Designing a minibinder for a Bifidobacterium XRE family regulator

The surface this binder covers is a patch of short helices and a connecting loop near the N-terminus of an XRE family transcriptional regulator from Bifidobacterium. It mixes basic, polar and nonpolar side chains, and the 75-residue binder meets it with its second and third helices and the loop between them.

Target sequence: MNNPIKMWLSANHISYRQLATAMGQSPASISLKVNGQVGWNRNDLKFLKQRYGLSADFVLGFKTGDTTTGELPAIRKEACA

Starting binder: SYSEKEIRKDLKALIKLMKKVGRRFGLDVKNLKSLSDAMNLVNKGVDKDPEGFEADPEANEVQDKADEIQKKIKQ

In silico complex, binder last:
């Protein structure tokens, strides 16, 4: 039931608001998607892959642990702006 | 520049405000001691009441303070 992306956000100190701002959404929208109440759409999955290297399987919760490649630990792809 | 003394002071204020907000939203604030803890509790607050938390002025202030501290530490 717990979604690996939720744990990933916690481990990387990313708030829903920070992710929402980066994705052009609301913190409520991110919460609903992270908790499985609303589905991640194609653009969401593309953004998360491009910005943070997260696979769709990891984000959607189909794979947990090492089979989705442990996911990137420290994500700062545009932090230098 | 942003001194460690100022960091600890800002962090204390952040934690105090997040405890207040967390109690209002029914979150467990007993072990809230760090910036990371506060950010995790913010996410739990949004999970608990997404629209209410987003609309709450003090919940937004907590997030603003957390963002400011993160930025200042990195600079």
């Amino acid at each position: 039931m717990n979604n690996p992306i939720k744990m990933w956000l916690s481990a990387n100190h990313i708030s829903y608001r920070q992710l929402a701002t980066a994705m052009g959404q609301s913190p409520a929208s991110i919460s609903l998607k992270v908790n499985g109440q609303v589905g991640w759409n194609r653009n969401d999955l593309k953004f998360l892959k491009q910005r943070y290297g997260l696979s769709a399987d990891f984000v959607l919760g189909f794979k947990t642990g090492d089979t989705t490649t442990g996911e990137l630990p420290a994500i700062r792809k545009e932090a230098c702006a | 520049s942003y001194s460690e003394k100022e960091i600890r002071k800002d962090l204390k204020a952040l934690i105090k405000l997040m405890k207040k907000v967390g109690r209002r939203f029914g979150l467990d604030v007993k072990n809230l001691k760090s910036l990371s803890d506060a950010m995790n509790l913010v996410n739990k607050g949004v999970d608990k009441d997404p629209e209410g938390f987003e609309a709450d002025p003090e919940a937004n202030e907590v997030q603003d303070k957390a963002d400011e501290i993160q930025k200042k530490i990195k600079q």

Every structure and outcome here is a computer prediction, not a laboratory measurement. Mutations are always in the binder, and each design is compared with the parent sequence, meaning the best one so far.

1. What does D47Q/Q70E do? Binder Asp47, in helix 2, forms a salt bridge with target Lys6 and hydrogen bonds with Tyr16, Ser31 and Asn35, while Gln70, in helix 3, bonds to target Gln18 and the His13 backbone. Predicted binding is greatly reduced. No reliable bound structure emerges. Losing the charge of Asp47 is a plausible cause, but the two mutations cannot be separated.

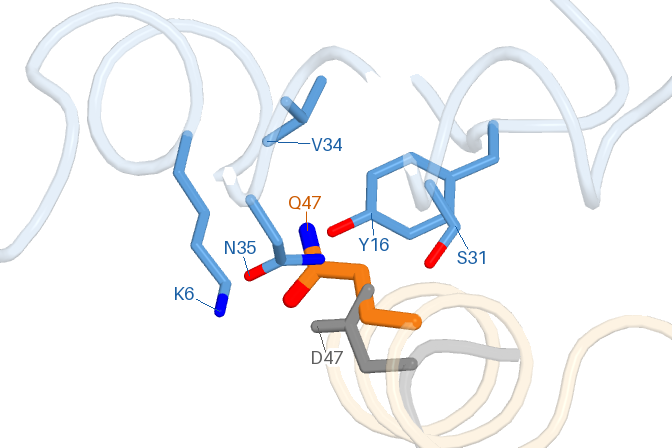
D47Q overlaid on the parent's pose near target Lys6, Tyr16, Ser31 and Asn35, with the old side chain gray, the new one orange and target residues blue. Dashes in these pictures mark polar contacts in a single prediction; the discussion ignores those that don't recur across predictions.

2. How does E54N/D67S fare? Binder Glu54, in the loop, rests on target Pro27, and Asp67, in helix 3, pairs with target Arg17 and bonds to Gln18. Predicted affinity falls sharply. The binder's placement becomes uncertain, perhaps because two acids are removed from a binder facing basic residues.

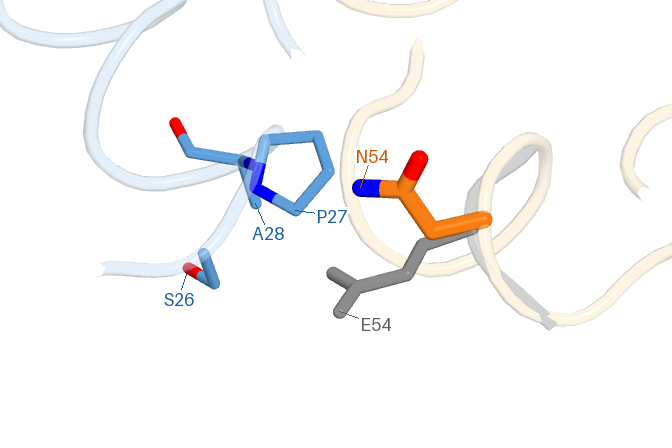
E54N overlaid on the parent's pose near target Ser26, Pro27 and Ala28.

3. What happens with Q63D? Binder Gln63, in helix 3, lies against target Arg17 and makes a backbone hydrogen bond with it. The mutation is predicted to be harmful. Asp63 gains a salt bridge to Arg17, but contacts with target Ser10, His13 and Pro27 are lost elsewhere, which may outweigh it.

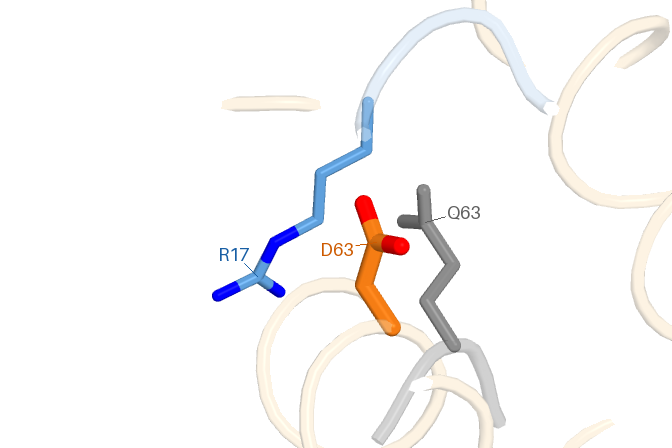
Q63D beside target Arg17.

4. What about E54Y? An aromatic ring replaces the binder glutamate that touches target Pro27. Predicted binding is much reduced. Rings often stack well on proline, but there is no dependable model of the complex to explain this result.

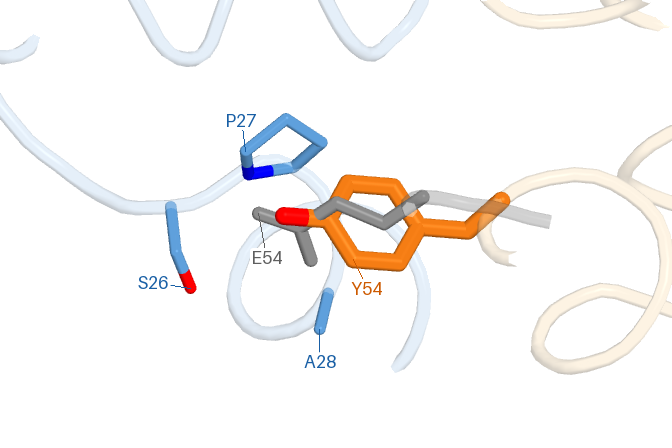
E54Y near target Ser26, Pro27 and Ala28.

5. How does N60K affect the interface? Binder Asn60, in helix 3, only grazes target Arg17. This change is predicted to be very harmful. The binder finds no convincing position, possibly because lysine and arginine repel each other.

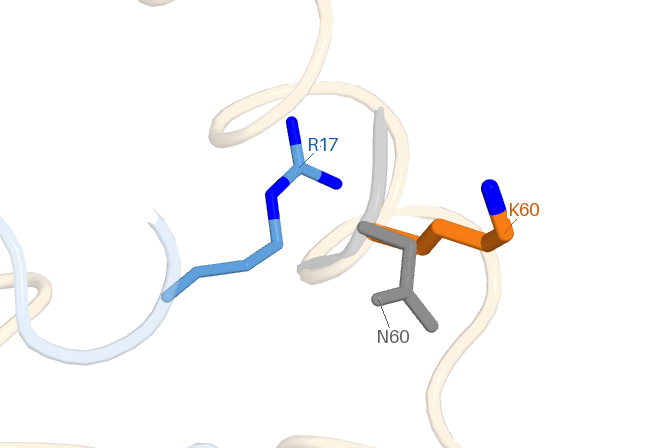
N60K overlaid on the parent's pose near target Arg17.

6. What comes of combining E54Y/Q63D? In the parent sequence, Glu54 touches target Pro27 and Gln63 touches Arg17. Together they are predicted to be helpful, and this design becomes the parent sequence. Tyr54 lies against both Pro27 and Arg17, while Asp63 forms a salt bridge with Arg17 and bonds to target Ser15. Binder Asn60 gains a hydrogen bond to Arg17, though Asp67 loses its links to Arg17 and Gln18. Each mutation alone was unfavorable, so the ring and the acid may cooperate in holding the arginine.

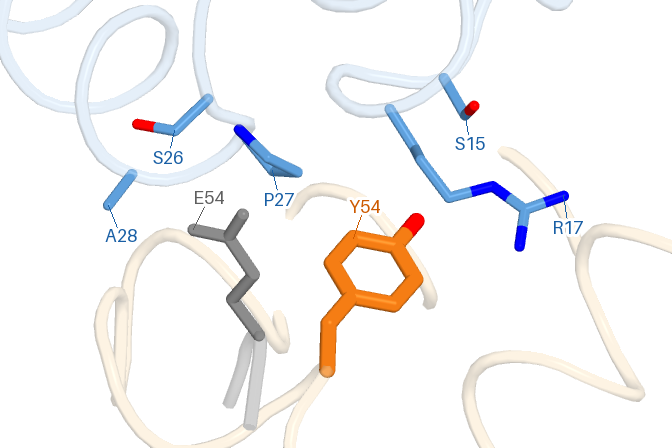
E54Y among target Ser15, Arg17, Pro27 and Ala28.

7. Where does D49A/N60K lead? Binder Asp49, in the loop, has no lasting target contact, while Asn60 now bonds to target Arg17. Predicted affinity falls steeply. Neither new side chain engages the target consistently. The lost hydrogen bond and the more positive charge could both contribute.

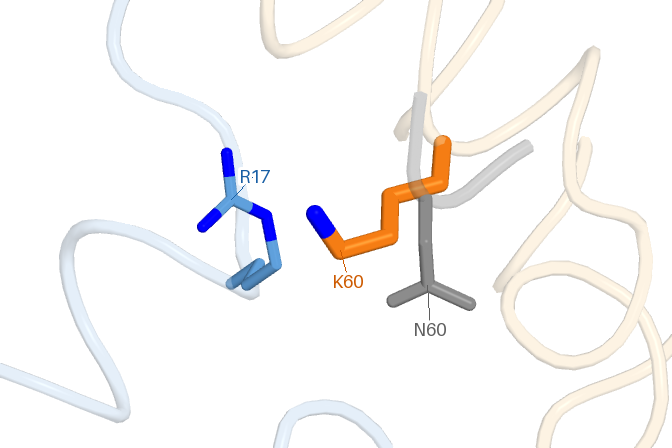
N60K near target Arg17.

8. What does N60K do alone in this parent sequence? Only the asparagine bonded to target Arg17 changes. Again, predicted binding is greatly reduced. Lys60 makes no stable contact, and Asp63 loses its bond to target Ser15, although binder Asp67 regains its salt bridge with Arg17. Repulsion between like charges would fit every design with lysine here.

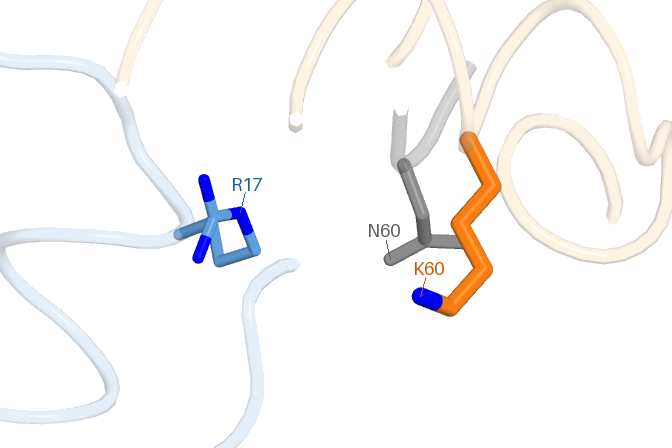
N60K beside target Arg17.

9. And D49A alone? This loop aspartate has no regular partner on the target. Replacing it is predicted to be very harmful. The complex is no longer modelled with confidence. Contacts do not explain this, though Asp49 may shape the loop or supply useful negative charge.

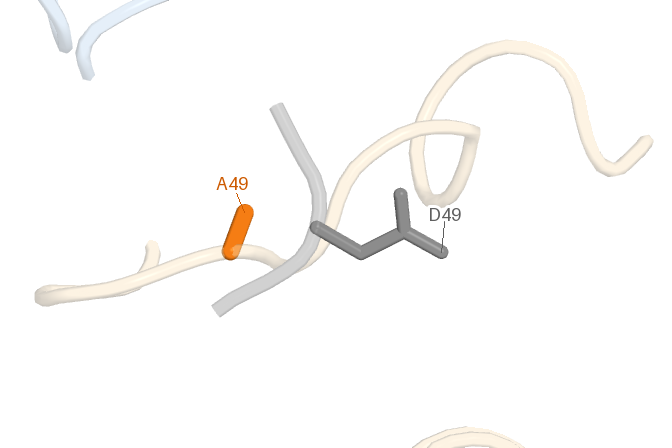
D49A overlaid on the parent's pose, with no target residue close enough to draw.

10. What is the effect of V46I? Binder Val46, in helix 2, sits against target Tyr16. With one extra carbon, predicted affinity falls a long way. Ile46 also reaches target Pro27 and Ser31, but binder Asp63 loses its bond to Ser15. The larger side chain may disturb a close fit.

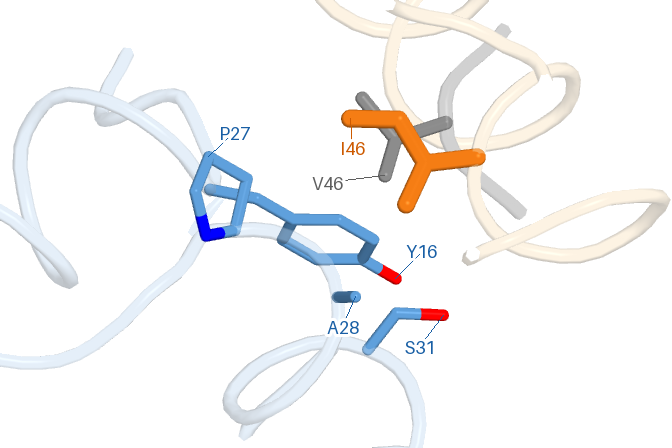
V46I among target Tyr16, Pro27, Ala28 and Ser31.

11. How does V42L compare? Binder Val42, in helix 2, just brushes target Ser15. Predicted binding is improved, and Leu42 joins the parent sequence. It too hardly touches Ser15, but binder Met39 gains contact with target Ile14, and Asp63 bonds to Gln18. The benefit seems indirect, perhaps because leucine suits a helix better than valine.

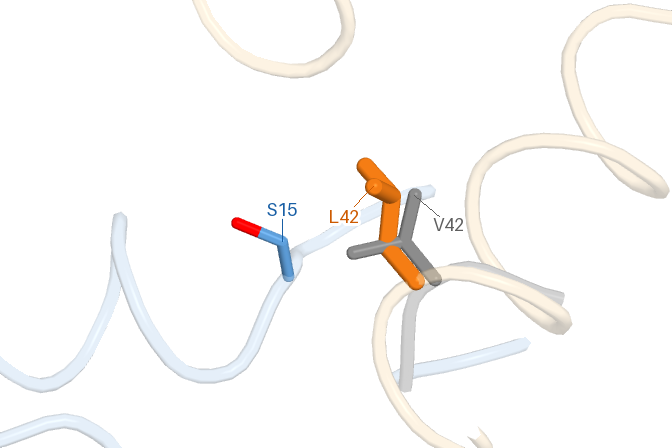
V42L near target Ser15.

12. What follows from N43D/V46I? Binder Asn43, in helix 2, bonds to the backbone of target Ile14 and Tyr16, and Val46 touches Tyr16 and Pro27. The pair is predicted to be very harmful. No trustworthy pose results. Aspartate cannot donate hydrogen bonds as asparagine does, but Ile46 could account for the loss by itself.

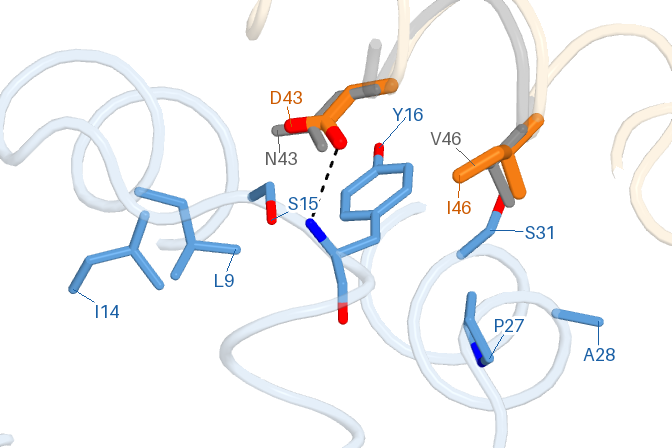
N43D/V46I near target Ile14, Ser15, Tyr16 and Pro27.

13. What does D63M change? Binder Asp63 pairs with target Arg17 and bonds to Ser15 and Gln18. Predicted binding is strongly reduced. Met63 keeps only its packing against Arg17, and binder Asn60 loses its bond to that residue. Binder Asp67 and Gln70 pick up Arg17 and Gln18 respectively, but apparently cannot replace the polar network.

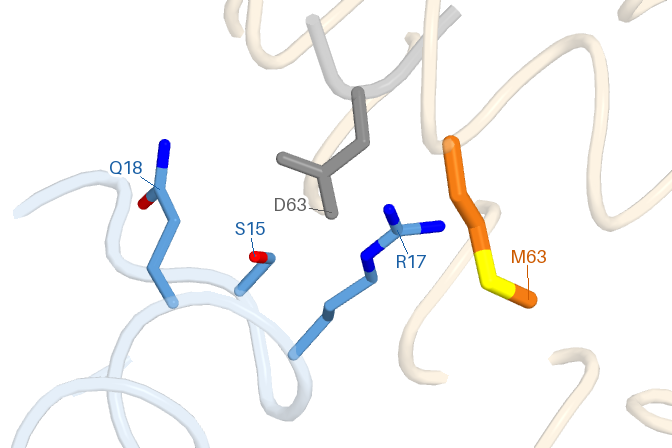
D63M beside target Ser15, Arg17 and Gln18.

14. How does N43T turn out? Besides its two backbone bonds, binder Asn43 lies against target Ser15 and Tyr16. Predicted affinity falls. Thr43 retains only the Tyr16 packing, probably because it is too short to reach the backbone. New contacts from binder Ser36 and Gln70 to target His13 do not appear to compensate.

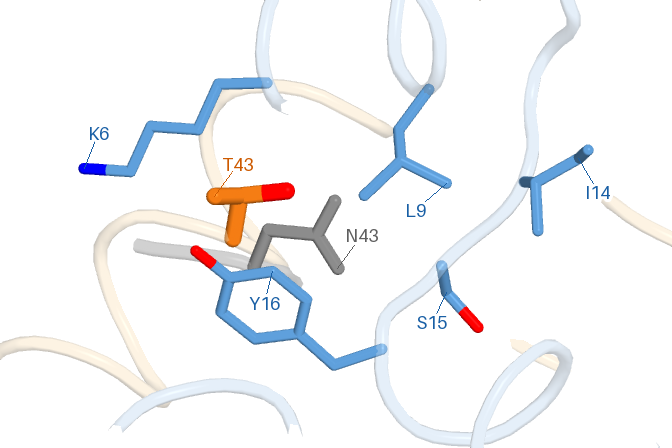
N43T near target Ile14, Ser15 and Tyr16.

15. What happens with V46L? Leucine replaces the binder valine resting on target Tyr16 and Pro27. It is predicted to be very harmful. Leu46 adds contact with target Ser31, but binder Asn43 loses its bond to Ile14, and Asp47 its bond to Tyr16. Extra bulk may displace these neighbors.

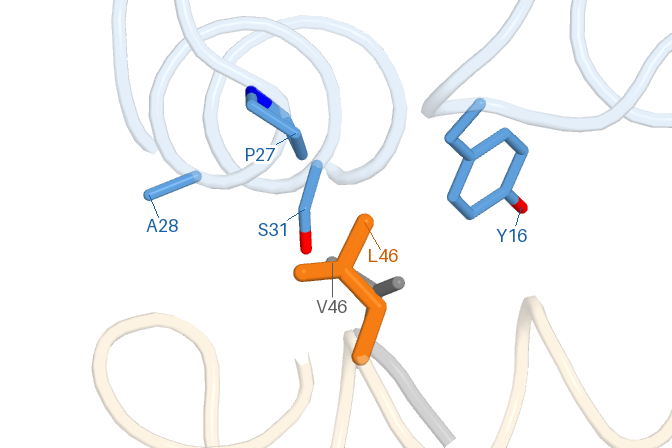
V46L among target Tyr16, Pro27, Ala28 and Ser31.

16. What about V46I/E51R? Binder Val46 touches target Tyr16 and Pro27, while Glu51, in the loop, skims Ala28. Predicted binding is far reduced. The binder has no well-defined placement, and with Ile46 present, the effect of the charge reversal is unknown.

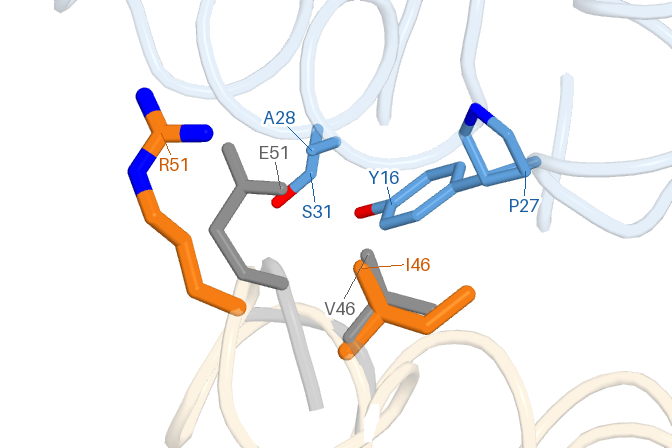
V46I/E51R near target Tyr16, Pro27 and Ala28.

17. How does N43S/Y54R fare? Binder Asn43 holds the target backbone at Ile14 and Tyr16, and Tyr54 lies against Arg17 and Pro27. Predicted affinity falls heavily. No credible complex emerges. Serine may be too short, and arginine may repel target Arg17, but neither effect is isolated.

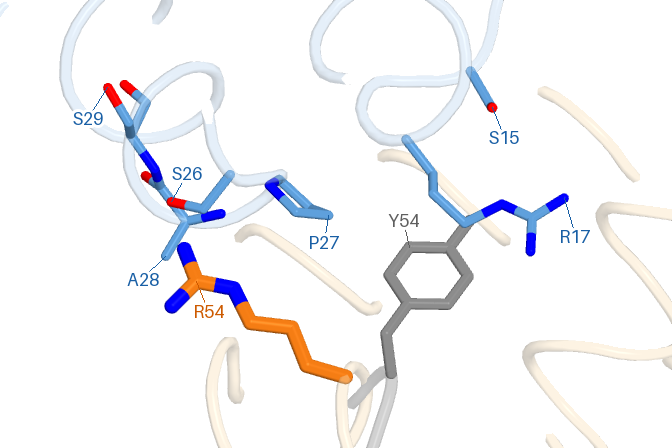
Y54R overlaid on the parent's pose near target Ser15, Arg17 and Pro27.

18. What does V46I do alone, now that Leu42 is present? Binder Val46 contacts target Tyr16 and Pro27. The mutation is again predicted to be very harmful. Ile46 keeps both contacts, but binder Asn43 loses its bond to Ile14 and Asp63 its bond to Gln18. Although new bonds form elsewhere, crowding remains a likely explanation.

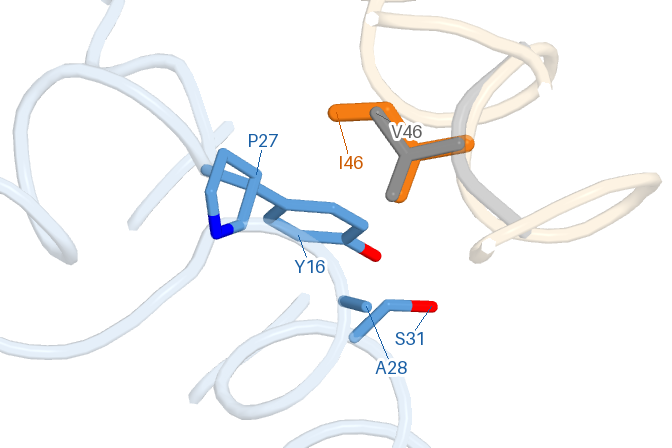
V46I beside target Tyr16 and Pro27.

19. What is the effect of D64Q? Binder Asp64, in helix 3, forms a salt bridge with target Arg17. Predicted binding is greatly reduced. Gln64 makes no lasting contact, and Asp63 loses its bonds to target Ser15 and Gln18, while binder Asp67 and Gln70 take up Gln18. The charge at position 64 seems to help hold this arrangement together.

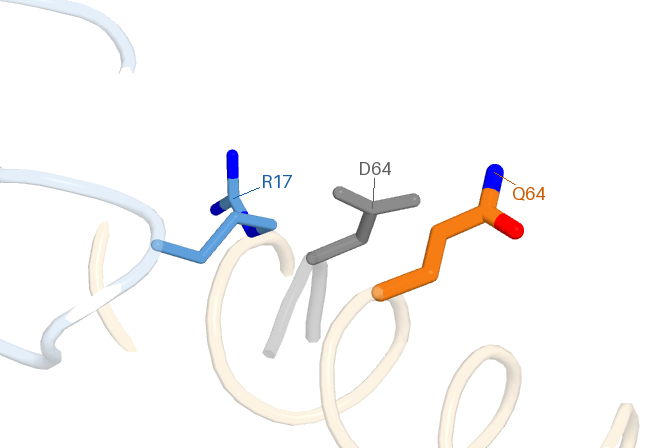
D64Q near target Arg17.

The best design overall is design 11, which carries V42L/E54Y/Q63D. Its interface is modelled with confidence, and its predicted binding is much improved over the start.

Its sequence: SYSEKEIRKDLKALIKLMKKVGRRFGLDVKNLKSLSDAMNLLNKGVDKDPEGFYADPEANEVDDKADEIQKKIKQ

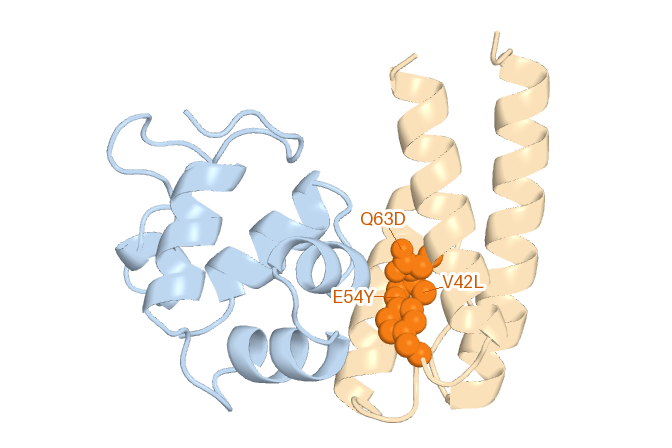
The whole final complex, with the target pale blue, the binder pale orange and the side chains that differ from the start as orange spheres.

The predictions favor a binder that surrounds target Arg17, with acids at positions 63 and 64, a neutral hydrogen-bonding asparagine at 60, and a tyrosine at 54 that also covers Pro27. Tyr54 and Asp63 are favored only when introduced together.

Around target Tyr16, the predictions favor asparagine at binder position 43 to bond to the backbone, a compact valine at 46, and leucine at 42 in a supporting role. Asp47 links target Lys6, Tyr16, Ser31 and Asn35, though it is never mutated alone. Binder Met39, Asn40, Pro50 and Gln70 complete the interface.

The changes to avoid, on these predictions, are lysine at 60, larger side chains at 46, threonine at 43, and removal of the acids at 63, 64 or 49, even though Asp49 has no consistent contact with the target.